Researcher: What surface does the binder cover? The target is the beta-sandwich domain of the ATP synthase delta/epsilon chain from Eubacterium pyruvativorans, and the binder is a 91-residue minibinder.

Target sequence: MAQKVKLEIMTPRELLYRDEVDSVSVKTVSGSEGFMAGHTWALKLLPEQGGVTIRNGKNTRKARLRGGCLYVRDDIIILCDEAEWVS

Starting binder: NMSEKEFYKIIVRGLKDIVIEVIDVLDDFESGKISASEAIKKLRELIKELIRLPDKYIEVFESHPDLWEVLKEIMEIIYDQIDYVKEEEKQ

Predicted complex (target, then binder):
């Protein structure tokens, strides 16, 4: 069975997202990267025009992300300047 | 409350800026711009900056437990990078 990973997305205005998910695809300054349970450590910068795609079961959610950083250790943590749900 | 929202913004920006600085320190170390000793010193200063946030804004941290969780994760990442730099120095 696929293991879930905790994702948190935080901006100066709010905690935008907190849940356990199947996978996360993030646009970083070095390109698009995918993360899921068991991913090794990562520390990445986020571009001024980027985004995240969150997959959890049958559900897919997308947000635009502007700036900030991403780190992955036990959890996936996104600290970005601004975030906006697409749909 | 206006003051709590302003302090929350300061805290989250501070947390974000600390992580960005960790990335910058590691880039400088890996490129040879700074020594392992200089990198470790900078990373330790970032731990000090990190723990000043709850020292200064304890009421906001008590109202937003997710800030504690993120702070703990950042501290662990910085310690991991100190260990990484030490291991790279041995080579």
């Amino acid at each position: 069975m696929a293991q879930k990973v905790k994702l948190e997305i935080m901006t100066p205005r709010e905690l935008l997202y907190r849940d356990e998910v199947d996978s996360v695809s993030v646009k970083t300054v070095s390109g698009s990267e995918g993360f899921m349970a068991g991913h090794t450590w990562a520390l990445k910068l986020l571009p001024e025009q980027g985004g995240v795609t969150i997959r959890n079961g049958k559900n897919t959610r997308k947000a635009r992300l502007r700036g900030g950083c991403l780190y992955v250790r036990d959890d996936i943590i996104i600290l970005c300047d601004e975030a906006e749900w697409v749909s | 409350n206006m003051s709590e929202k302003e302090f929350y913004k300061i805290i989250v920006r501070g947390l974000k800026d600390i992580v960005i600085e960790v990335i910058d320190v590691l880039d400088d170390f890996e490129s040879g711009k700074i020594s392992a000793s200089e990198a470790i010193k900078k990373l330790r200063e970032l731990i000090k900056e990190l723990i000043r946030l709850p020292d200064k804004y304890i009421e906001v941290f008590e109202s937003h437990p997710d800030l504690w969780e993120v702070l703990k994760e950042i501290m662990e990442i910085i310690y991991d990078q100190i260990d990484y730099v030490k291991e790279e120095e041995k080579q």

Modeller: It covers a patch of strands and the loops beside them. The target's M10, L43, L45, C69, Y71, I77 and L79 offer largely nonpolar surface, with P12 in a neighbouring loop. Charged residues border the patch, including K6, E8, R18, R73, D74, D75 and D81. The binder lays helices 1 and 4 across it. All the structures and outcomes we discuss are computed, not measured.

Researcher: The first round puts D66S into the binder's helix 4. What happens?

Modeller: It scores about level with the start, which remains the incumbent. The aspartate forms a salt bridge with the target's R18 and rests against L15, but also sits near the like-charged E8. Serine hardly reaches any of them. Losing an attraction and a repulsion together may roughly cancel out.

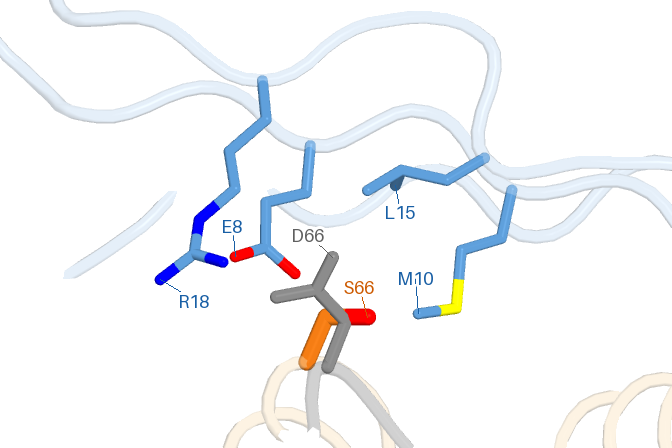
D66S beside the target's E8, M10, L15 and R18, with the old side chain gray, the new one orange and target residues blue. Each close-up shows one of several predicted models, with close polar atoms joined by dashes; the text goes by what most predictions agree on, which may be fewer bonds.

Researcher: What about E69Q with I77M, both in helix 4?

Modeller: Predicted affinity is essentially unchanged, so neither is kept. Neutral glutamine gives up salt bridges to the target's K6 and R18, while escaping repulsion from E8 and D75. Methionine keeps the isoleucine's contact with the target's Y71 and trades R73 for L43. Several other contacts with Y71 disappear, so the tie may hide offsetting effects.

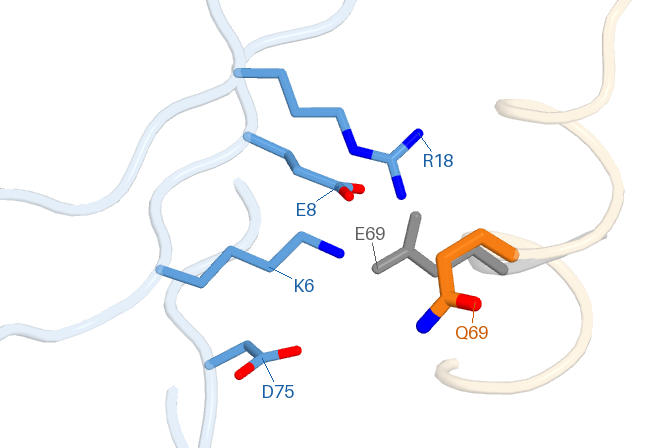
E69Q with the target's K6, E8, R18 and D75.

Researcher: And E69Q paired with E73Y?

Modeller: That design is inferior by the score and is dropped. The binder's E73 lies against the target's Y71, near D74 and D75, but the mutant has no reliable docked arrangement in which to inspect the tyrosine. Since E69Q also appears in a tie, I suspect E73Y, though this pair cannot prove it.

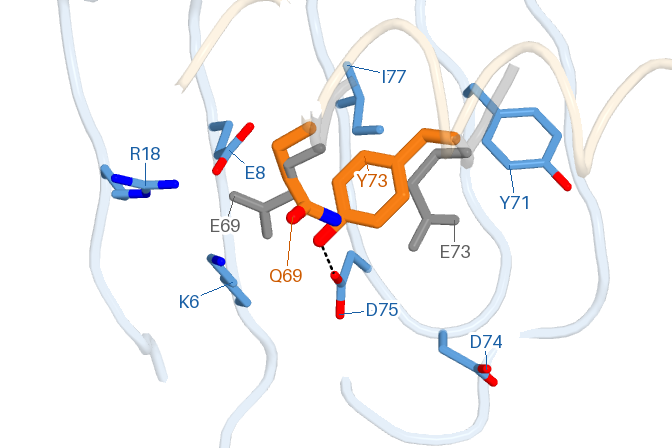
E73Y and E69Q with the target's K6, E8, R18, Y71, D74 and D75.

Researcher: How does K9A, in helix 1, fare?

Modeller: Predicted affinity rises sharply, and this becomes the incumbent. Lysine and alanine both sit against the target's P12, so the contacts do not explain a gain this large. Alanine favors helices, and a small, nonpolar side chain may suit the proline ring better than a long, charged one, but that is inference.

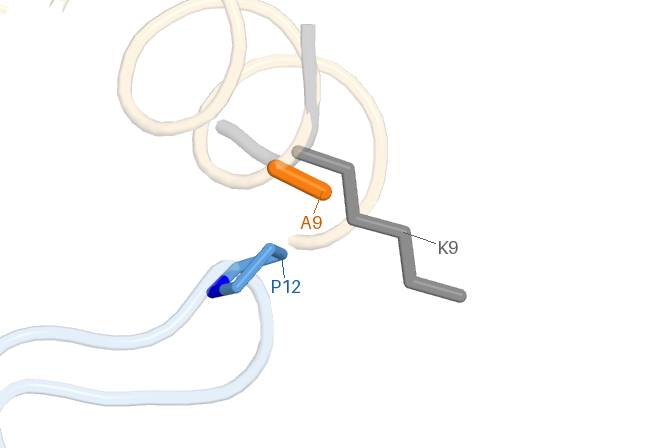
K9A next to the target's P12.

Researcher: With A9 in place, what do K16N and E73S do?

Modeller: The design scores far below the incumbent. The binder's K16 lays its chain along the target's G68 and L79 and ends in a salt bridge with D81. In the incumbent, the binder's E73 hydrogen-bonds to the target's Y71. Shorter, neutral replacements would struggle to do the same jobs, but the mutant's placement is too uncertain to show this, and I cannot divide the blame.

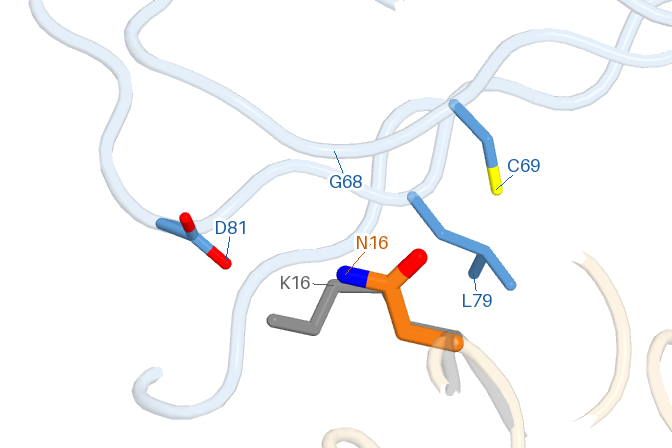
K16N with the target's G68, C69, L79 and D81.

Researcher: Suppose those positions take K16I and E73K.

Modeller: The modelled interface deteriorates, so the incumbent stands. Isoleucine touches the target's P12, L79 and C80 but cannot pair with D81, which the binder's R13 picks up. The new lysine bridges to the target's D75 and loses the hydrogen bond to Y71. The new charge pairs apparently fail to make up for what is lost.

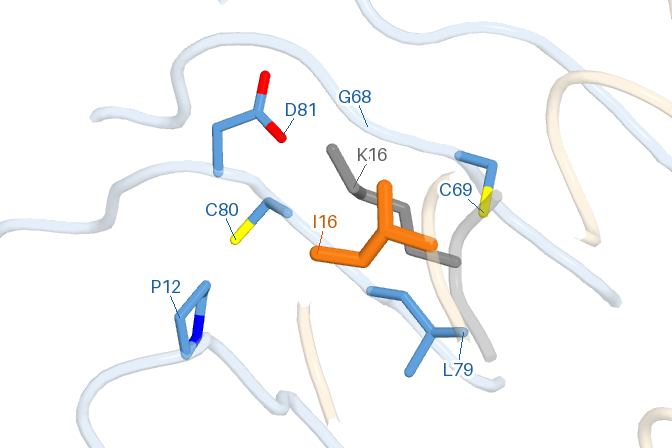
K16I with the target's P12, G68, L79, C80 and D81.

Researcher: What comes of V12W and I20V in helix 1?

Modeller: Together they are predicted to impair binding severely, and both are discarded. The binder's V12 nestles against the target's M10, T11 and P12, while I20 meets L45, G68 and C69. No dependable complex emerges for the mutant. Tryptophan may be too bulky for the valine's place, though shortening I20 could also contribute.

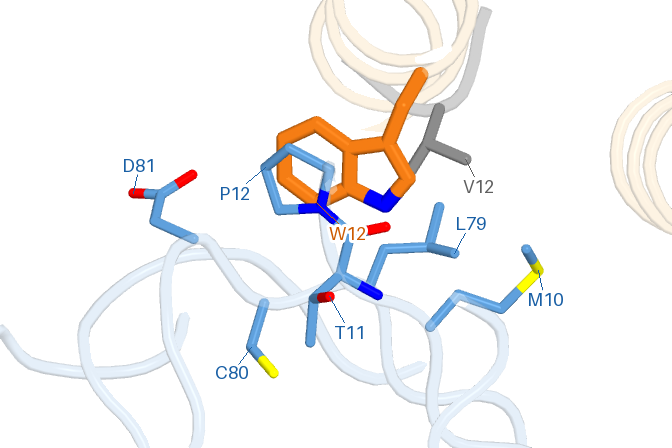
V12W with the target's M10, T11, P12 and L79.

Researcher: And I74F on its own, in helix 4?

Modeller: Predicted affinity falls steeply, so it is not kept. The isoleucine only grazes the target's L79 in the incumbent, although it touches Y71 in the starting design. With phenylalanine, the binder has no trustworthy position on the target. A rigid ring might crowd the interface or disturb the binder's own helix packing.

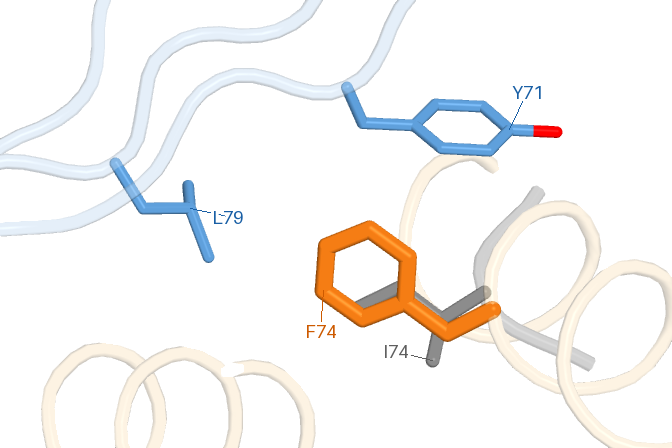
I74F near the target's Y71 and L79.

Researcher: What does E73K do by itself?

Modeller: It scores below the incumbent and is set aside. On charge alone it looks attractive, since repulsion from the target's D75 becomes a salt bridge, and lysine also touches the target's I77. However, it loses the packing and hydrogen bond with Y71 and approaches the positive K6. The glutamate's specific polar contact seems worth more than the new charge pair.

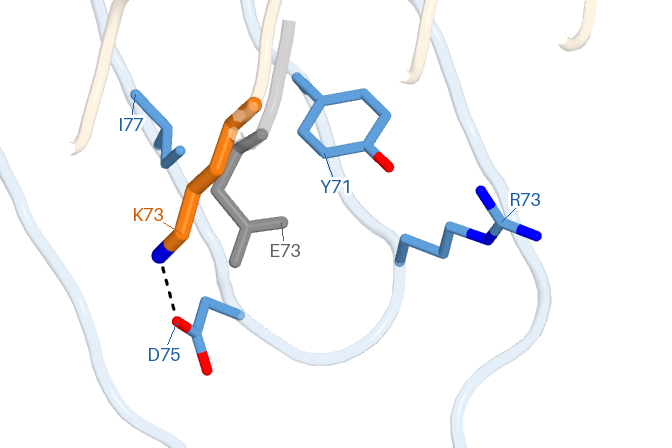
E73K with the target's Y71, R73, D75 and I77.

Researcher: Now combine E73K with Y8W in helix 1.

Modeller: The pair scores about the same as the incumbent, which stays. The binder's Y8 rests on the target's P12 and E14 and hydrogen-bonds to the backbone of L15. Tryptophan extends the packing to M10 and L15, and bonds to the backbone of T11 instead. The lysine still bridges to D75 and now touches Y71, without a hydrogen bond. Since E73K alone loses ground, tryptophan appears to recover it.

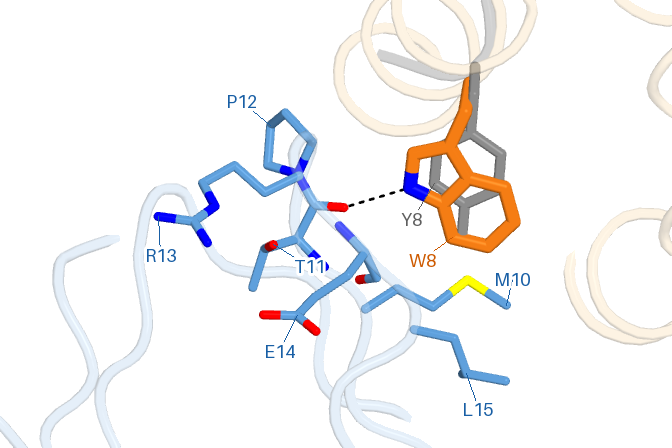
Y8W with the target's M10, T11, P12, E14 and L15.

Researcher: How about I23V in helix 1 with D80K in helix 4?

Modeller: That combination is far inferior by the score and is rejected. The binder's I23 spans the target's L43, K44 and L45, and valine loses K44. The binder's D80 pairs with the target's R73, whereas lysine finds no stable partner, as one might expect beside another positive charge. The whole binder also shifts on the target.

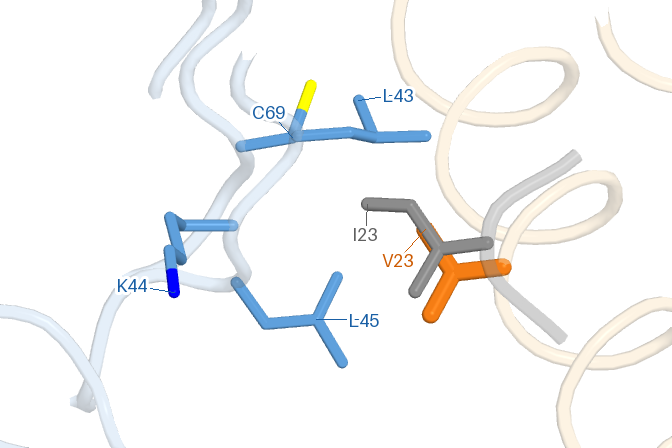
I23V with the target's L43, K44, L45 and C69.

Researcher: And I23V without D80K?

Modeller: Predicted affinity falls, though less steeply, and the incumbent holds. Valine again keeps the target's L43 and L45 but misses K44, and the binder's I20 loses touch with C69. Removing one methylene apparently loosens this patch. The comparison also suggests that D80K adds a penalty of its own in the previous round.

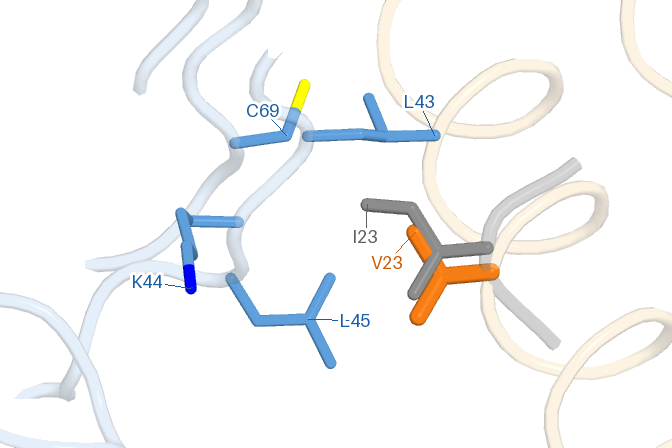
I23V beside the target's L43, K44, L45 and C69.

Researcher: What does E73V give?

Modeller: It is predicted to impair binding, so glutamate stays. Valine packs against the target's Y71 and I77 and removes the repulsion from D75, but it cannot hydrogen-bond through its side chain. Valine and lysine both relieve the charge conflict, both lose the bond to Y71, and both do worse. That points to the value of the glutamate's hydrogen bonding.

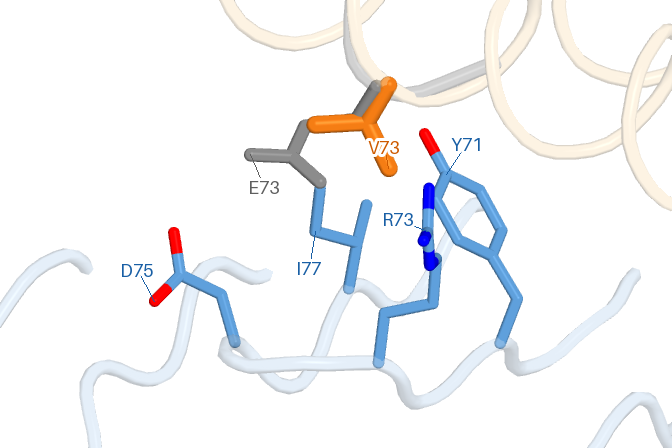
E73V with the target's Y71, R73, D75 and I77.

Researcher: What happens when Y8W comes with I77V?

Modeller: The modelled interface improves, and both mutations join A9 in the new incumbent. Tryptophan again covers the target's M10, P12, E14 and L15 and bonds to the T11 backbone. Valine keeps the isoleucine's contact with the target's Y71. The binder's D66 also regains its salt bridge to R18, along with its closeness to E8. The earlier E73K comparison makes tryptophan the likelier contributor, but the effect of I77V is not isolated.

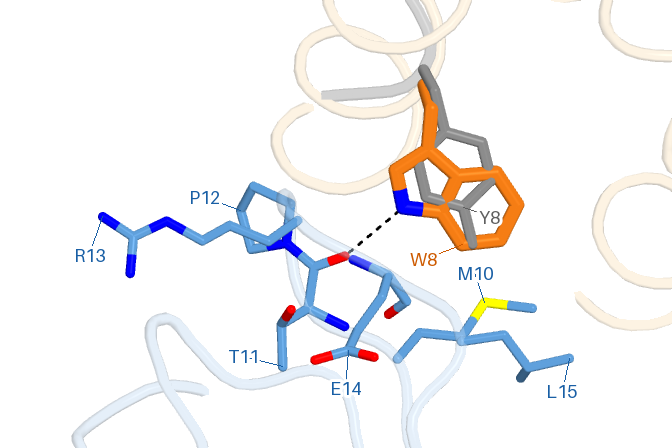
Y8W against the target's M10, T11, P12, E14 and L15.

Researcher: From there, what about I23L in helix 1 and L67M in helix 4?

Modeller: The design scores far below the incumbent, and neither is carried forward. Leucine, like valine before it, touches the target's L43 and L45 but loses K44. Methionine meets the target's M10, just as the binder's L67 does. Isoleucine's shape may matter at position 23, but these small contact changes do not account for so large a drop, and L67M could share responsibility.

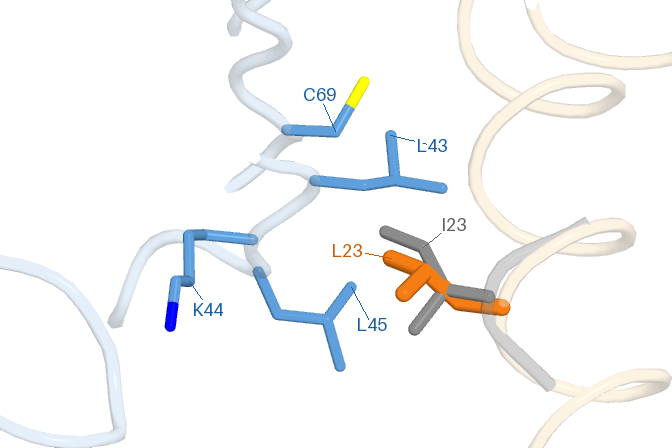
I23L with the target's L43, K44, L45 and C69.

Researcher: And I74L in helix 4?

Modeller: Predicted affinity rises markedly, making this the incumbent. Both isoleucine and leucine lie against the target's Y71 here, and the contact changes are elsewhere. The binder's K16 gains the target's C69 and loses C80, D66 gains L15, and E73 gains R73, while I20 leaves G68 and C69. Leucine branches farther from the backbone, which may let the helices settle better without phenylalanine's bulk. The contacts alone do not establish that.

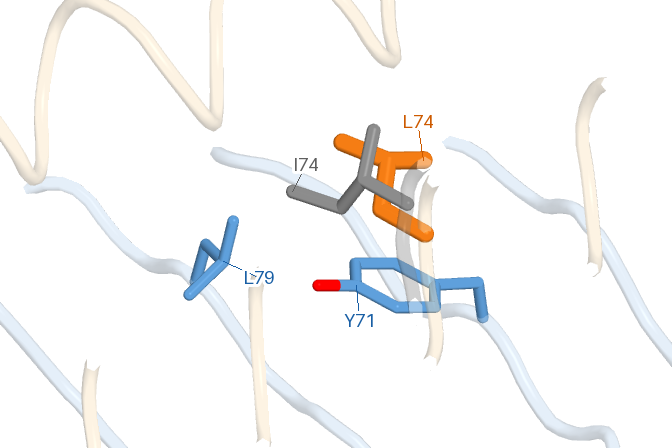
I74L near the target's Y71 and L79.

Researcher: Which design is best overall?

Modeller: The one carrying Y8W, K9A, I74L and I77V. It scores far above the start, and its interface is predicted with confidence.

Final binder: NMSEKEFWAIIVRGLKDIVIEVIDVLDDFESGKISASEAIKKLRELIKELIRLPDKYIEVFESHPDLWEVLKELMEVIYDQIDYVKEEEKQ

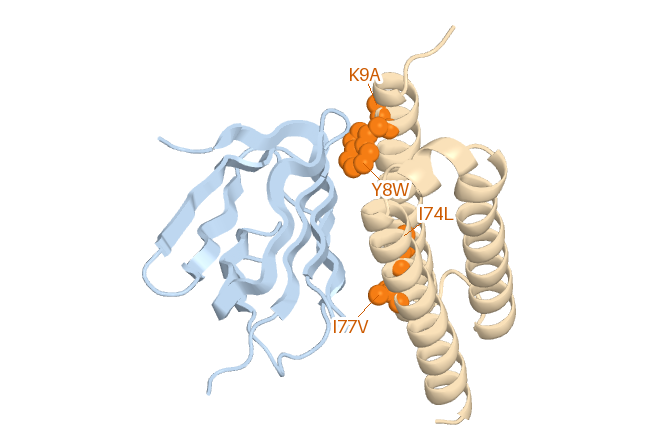
The whole final complex, with the target pale blue, the binder pale orange and the side chains that differ from the start as orange spheres.

Researcher: So what does this target want from a binder?

Modeller: The predictions favor closely fitted nonpolar side chains supported by particular polar contacts. On helix 1, they favor tryptophan at position 8 and alanine at 9, around the target's P12, and isoleucine at 23 across L43, K44 and L45. The best design also keeps V12 against the target's M10, T11 and P12, and K16 paired with D81, although neither is changed in isolation.

On helix 4, they favor leucine at 74 against the target's Y71, and an acid at 80 facing R73. Glutamate is preferred at 73 despite its acidic neighbours, and in the final model it hydrogen-bonds to the backbone of the target's D74 and D75. Binder positions 66, 69 and 77 appear more tolerant.

The predictions argue against phenylalanine at 74, valine at 23, and lysine or valine at 73. Tryptophan at 12, leucine at 23, lysine at 80 and replacing K16 are suspect too, on evidence from paired mutations. Throughout, side-chain shape and hydrogen bonding seem to be better guides than charge matching alone.